# Swaps in an antibody Fv against an Alistipes helix-turn-helix protein

The target was a helix-turn-helix domain-containing protein from Alistipes, or possibly one domain of it: MKPRSPKRVNNSLTSAVAWKLKQLRVAKGFSQEYVKENTGVNIQRSESSTTTVSLITLDILCKFYGTSLKEFFNELDIE

The starting binder was an Fv, its heavy chain (HC) and light chain (LC) each numbered sequentially: VH: EVQLVESGGGLVQPGGSLRLSCAASGFTFSRYIMNWVRQAPGKGLEWVANIVPRENNTYYVDSVRGRFTISRDNAKNSLYLQMNSLRAEDTAVYYCARFDFYTLFNPPNYFHYWGQGTLVTVSS VL: DIQMTQSPSTLSASVGDRVTITCRASQSIISNLAWYQQKPRKAPKLLIYKASSLQSGVPSRFSGSGSGTEFTLTISSLQPDDFATYYCQQYFAIPYTFGGGTKVEIK

Every structure and outcome here was computed rather than measured, and real binding may differ.

## Round 1: HC P to M at position 53, LC Y to K at position 96

We began with M replacing HC P53, which lay against target Y34, and K replacing LC Y96, which hydrogen-bonded to the backbone of target K28. This form was predicted to grip the target far less tightly than the starting binder, which remained our working design.

No reliable bound arrangement emerged. Losing proline may have loosened its loop, or lysine may have been repelled by target K28, but we could not separate the swaps.

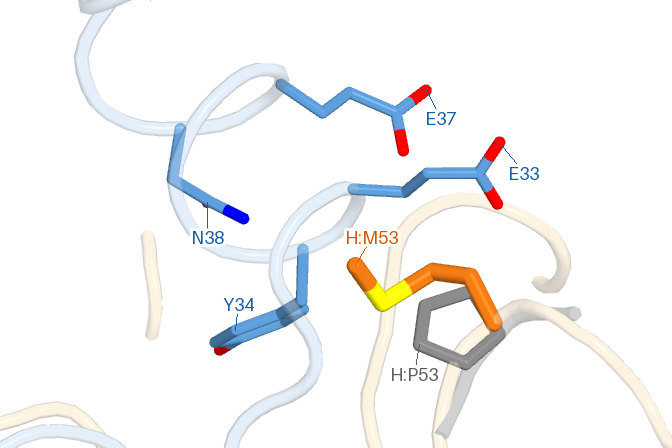
HC P to M at position 53, overlaid on the earlier pose near target E33, Y34, E37 and N38, with the old side chain gray, the new orange and target residues blue. Here and below, any dashes link polar atoms that lie close in one sampled model; some don't hold up in repeat predictions, and the text doesn't count them.

## Round 2: HC V to T at position 52

HC V52 rested against target S31. With T in its place, binding was expected to stay flat, and we kept V.

Threonine touched the same serine. The two side chains share a shape, and the hydroxyl apparently added little.

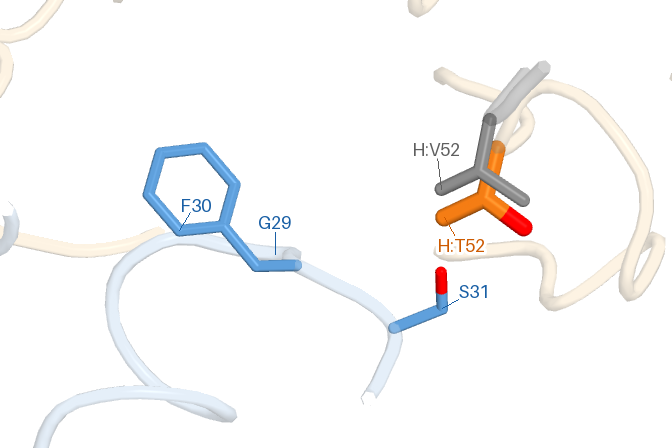
HC V to T at position 52, beside target G29, F30 and S31.

## Round 3: LC I to F at position 30

Next, F replaced LC I30, which contacted target T67. This variant's computed binding was weaker than the working design's, so I stayed.

The ring met target E71 instead of T67. An aromatic group beside an acidic side chain was probably a poor trade for the original fit.

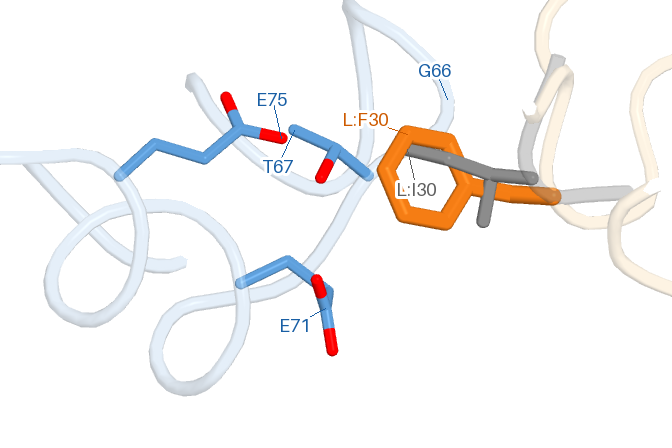
LC I to F at position 30, near target G66, T67, E71 and E75.

## Round 4: LC I to Y at position 94

LC I94 made a backbone-to-backbone hydrogen bond with target A27 and sat against target G29. The binder bearing Y here was predicted to engage far less tightly than the working design, and was dropped.

It could not be placed on the target with confidence. With the backbones so close, there may have been no room for a ring.

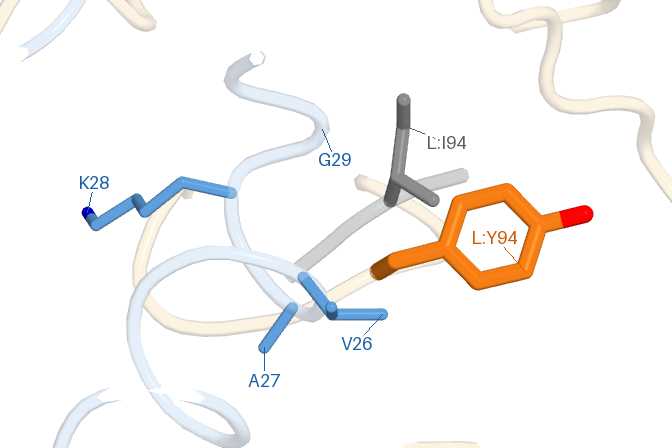
LC I to Y at position 94, with target V26, A27, K28 and G29.

## Round 5: HC V to I at position 52

We returned to HC V52, still against target S31, and swapped in I. This form was predicted to grip more tightly and became the working design.

Isoleucine reached target F30 as well as S31, and HC P108 also met that ring. The extra carbon plausibly improved hydrophobic packing in the loop as it then stood.

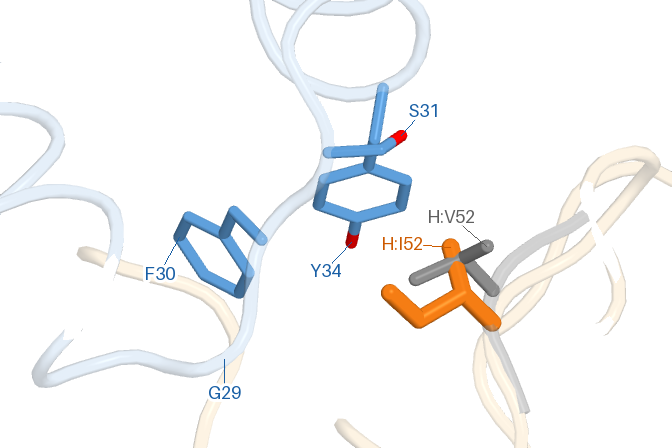
HC V to I at position 52, among target G29, F30, S31 and Y34.

## Round 6: HC Y to N at position 59

HC Y59 leaned on target G29. When N took its place, modelled binding went up, and we carried the swap forward.

Asparagine kept that contact and added a hydrogen bond to the glycine's backbone. Glycine leaves its backbone accessible, which probably suited a short amide. Meanwhile, HC I52 traded target S31 for Y34, and HC P108 lost touch with target F30 and F64.

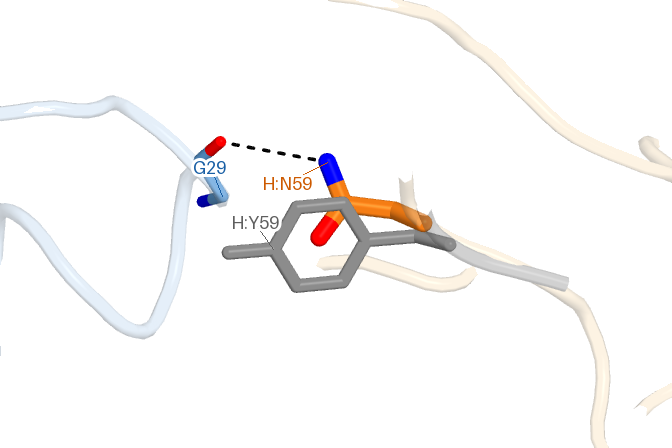
HC Y to N at position 59, next to target G29.

## Round 7: HC E to D at position 55

Here D replaced HC E55, which had no lasting contact with the target. This variant's predicted binding was on par with the working design's, so E remained.

Aspartate hydrogen-bonded to target S31, and HC Y102 came against target K28. The new bond may only have repaid the cost of drawing a charged group from water.

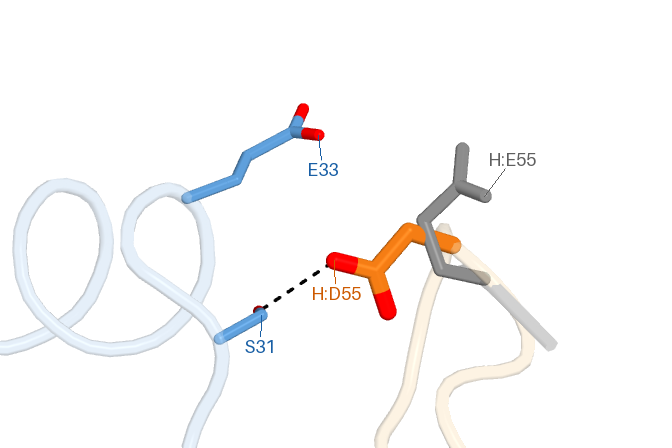
HC E to D at position 55, near target S31 and E33.

## Round 8: HC R to G at position 54, HC N to K at position 57

G replaced HC R54, which formed a salt bridge with target E37, while K replaced HC N57, which only grazed target G29, F30 and S31. The binder bearing both was predicted to engage more tightly, and it became the working design.

Lysine settled against those same residues and hydrogen-bonded to the backbone of target G29. Glycine gave up the salt bridge and merely brushed target E33. Elsewhere, HC E55 gained a backbone hydrogen bond to target E33, HC I52 reached target G29, and HC Y102 met target K28. Lysine's reach, glycine's flexibility or both could have helped, since neither was tried alone.

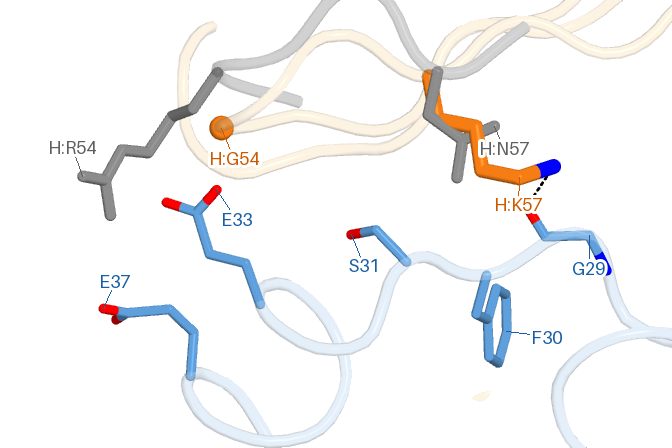
HC N to K at position 57 and R to G at position 54, with target G29, F30, S31, E33 and E37.

## Round 9: HC P to A at position 108

By now HC P108 had no consistent partner on the target. The form with A there was expected to grip just as tightly, and we kept P.

Alanine found no partner either, suggesting that the loop did not depend on this proline's rigidity.

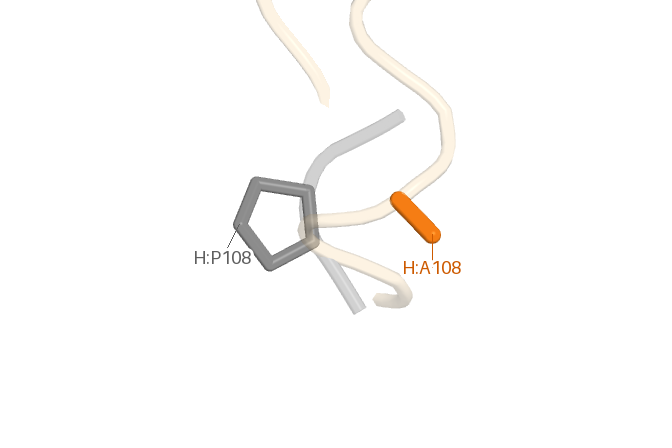
HC P to A at position 108, with the old binder overlaid on the new pose and no target residue close enough to draw.

## Round 10: LC Y to W at position 96

LC Y96 still hydrogen-bonded to the backbone of target K28. With W swapped in, computed binding held level, so Y stayed.

Tryptophan lay against target K28 without that bond, and HC I52 lost target G29. The broader ring may have made up for those losses.

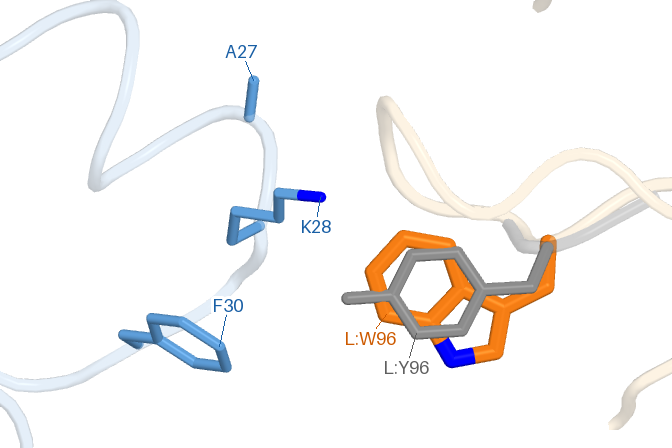
LC Y to W at position 96, beside target A27, K28 and F30.

## Round 11: HC E to D at position 55, HC F to P at position 99

HC E55 now touched target E33 and made a backbone hydrogen bond to it, despite their like charges. It became D, while HC F99, without a regular target contact, became P. This variant's predicted binding matched the working design's, and neither swap was kept.

Aspartate bonded to target S31 instead but stayed against E33, so any repulsion probably persisted. Proline made no lasting contact, and HC Y102 stopped packing against target K28 and F30.

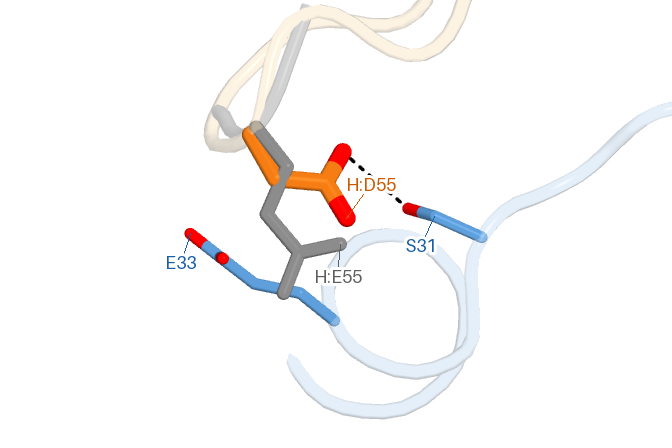
HC E to D at position 55, with target S31 and E33.

## Round 12: HC E to D at position 55, HC F to H at position 101

D again replaced HC E55 beside target E33, while H replaced HC F101, which had no stable target contact. The binder bearing both was modelled as engaging about as tightly as the working design, which we retained.

Aspartate again bonded to target S31 while touching E33. Histidine met target F30 and HC T103 met target F64, but HC Y102 lost its packing against target K28 and F30. Gains and losses may have cancelled.

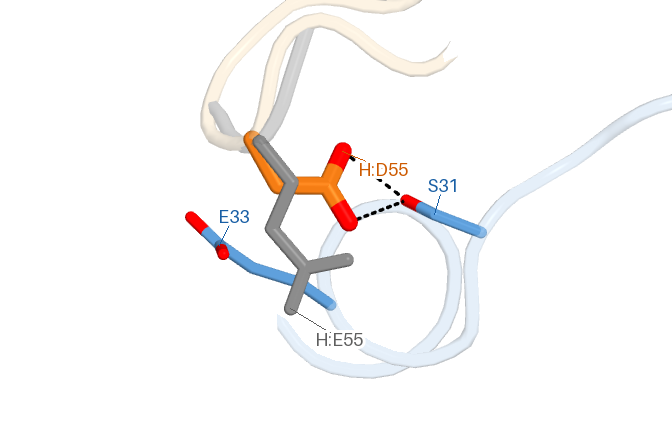
HC E to D at position 55, alongside target S31 and E33.

## Round 13: HC L to A at position 104

HC L104 lay against target T39 and F64. The form trimmed to A was predicted to grip just as tightly, and L stayed.

Alanine lost target T39 but still reached F64, so leucine's extra bulk apparently contributed little.

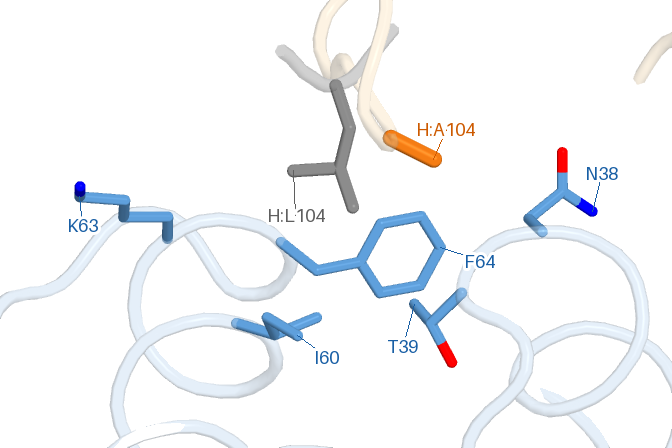
HC L to A at position 104, near target N38, T39, I60, K63 and F64.

## Round 14: HC E to D at position 55

This time HC E55, with its backbone hydrogen bond to target E33, became D on its own. Binding was expected to stay flat, and we kept E.

The hydrogen bond switched to target S31, and packing against E33 disappeared, though the negative charges stayed close. Shortening the acid seemed to exchange comparable interactions.

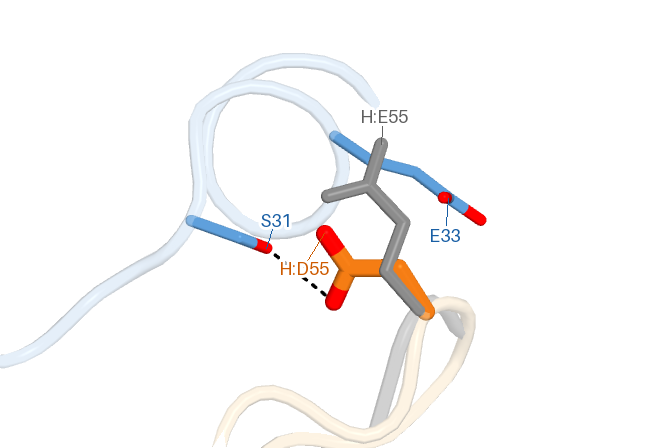
HC E to D at position 55, beside target S31 and E33.

## Round 15: HC Y to F at position 102

F replaced HC Y102, which hydrogen-bonded to target K28 and rested on both that lysine and target F30. This variant's computed binding was on par with the working design's, so Y remained.

Phenylalanine preserved the packing without the bond, suggesting that the hydroxyl was dispensable.

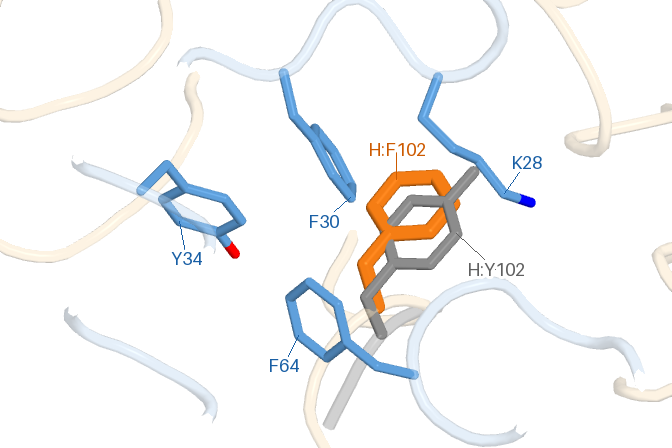
HC Y to F at position 102, among target K28, F30, Y34 and F64.

## Round 16: HC I to V at position 52

HC I52, now touching target G29 and Y34, went back to V. The binder bearing valine was predicted to engage as tightly as the working design, and I stayed.

Valine kept only target Y34, and HC K57 lost its bond to the backbone of target G29. Those losses did not explain the even result. Perhaps the swaps adopted nearby had made isoleucine's earlier advantage redundant.

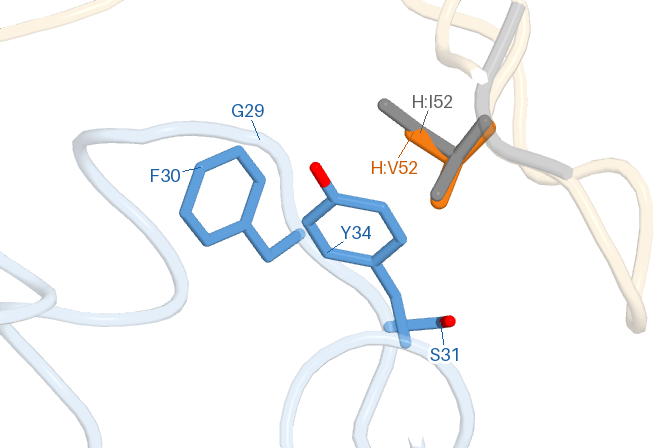
HC I to V at position 52, with target G29, F30, S31 and Y34.

## Round 17: LC I to Q at position 30, LC I to D at position 94

Q replaced LC I30, which touched target T67 and E71. D replaced LC I94, which shared a backbone bond with target A27 and covered target G29. This form was predicted to grip less tightly, and we set it aside.

Glutamine kept the old contacts and added a hydrogen bond to target T67. Aspartate held the backbone bond but lost target G29, as did HC I52, while HC Y102 shifted its packing from target K28 and F30 to N38. Losing nonpolar cover over the glycine was a plausible cause, though either swap could have been responsible.

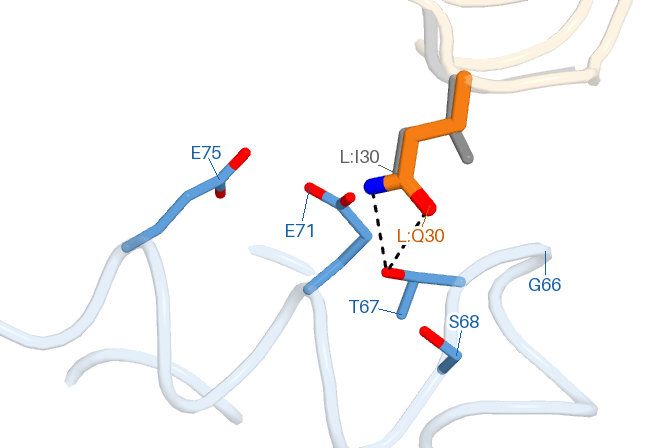
LC I to Q at position 30, near target G66, T67, S68, E71 and E75.

## Round 18: LC I to L at position 94

LC I94 was still bonded to target A27 and resting on target G29. With L there, modelled binding stayed flat, and we kept I.

Leucine retained the backbone bond and leaned on target K28 instead, while LC Y96 lost its bond to that lysine's backbone. A similarly sized aliphatic side chain seemed an adequate substitute.

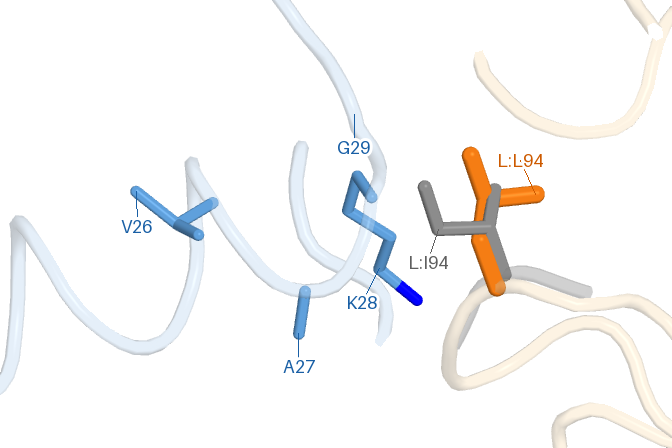
LC I to L at position 94, beside target V26, A27, K28 and G29.

## The swaps carried forward

The best design emerged in round 8 and was predicted to bind far more tightly than the start. Its swaps were all in HC: V to I at position 52, R to G at position 54, N to K at position 57 and Y to N at position 59.

Its sequence was: VH: EVQLVESGGGLVQPGGSLRLSCAASGFTFSRYIMNWVRQAPGKGLEWVANIIPGENKTNYVDSVRGRFTISRDNAKNSLYLQMNSLRAEDTAVYYCARFDFYTLFNPPNYFHYWGQGTLVTVSS VL: DIQMTQSPSTLSASVGDRVTITCRASQSIISNLAWYQQKPRKAPKLLIYKASSLQSGVPSRFSGSGSGTEFTLTISSLQPDDFATYYCQQYFAIPYTFGGGTKVEIK

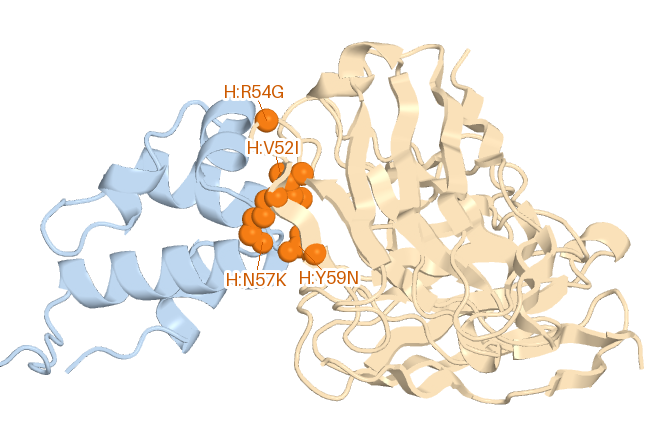
The whole final complex, with the target pale blue, the binder pale orange and side chains that differed from the start as orange spheres.

So what did this target want? The predictions favored a close fit around target A27 to S31, especially hydrogen bonds to the backbone. On the HC side, that meant a short amide at position 59, and K at 57 paired with G at 54. I at HC 52 helped early, although V later served as well.

On the LC side, Y91, F92 and I94 held target K28 and A27 through backbone bonds. The predictions favored I or L at LC 94, accepted Y or W at LC 96, and preferred I to F at LC 30. HC I33 and P53 covered target Y34, while HC Y102, L104 and F105 supplied further packing, with F tolerated at 102 and A at 104.

The swaps to avoid, by these predictions, were aromatic rings at LC 30 or 94, M at HC 53 together with K at LC 96, and Q at LC 30 together with D at LC 94. An added hydrogen bond alone, as D at HC 55 showed, did not guarantee tighter predicted binding.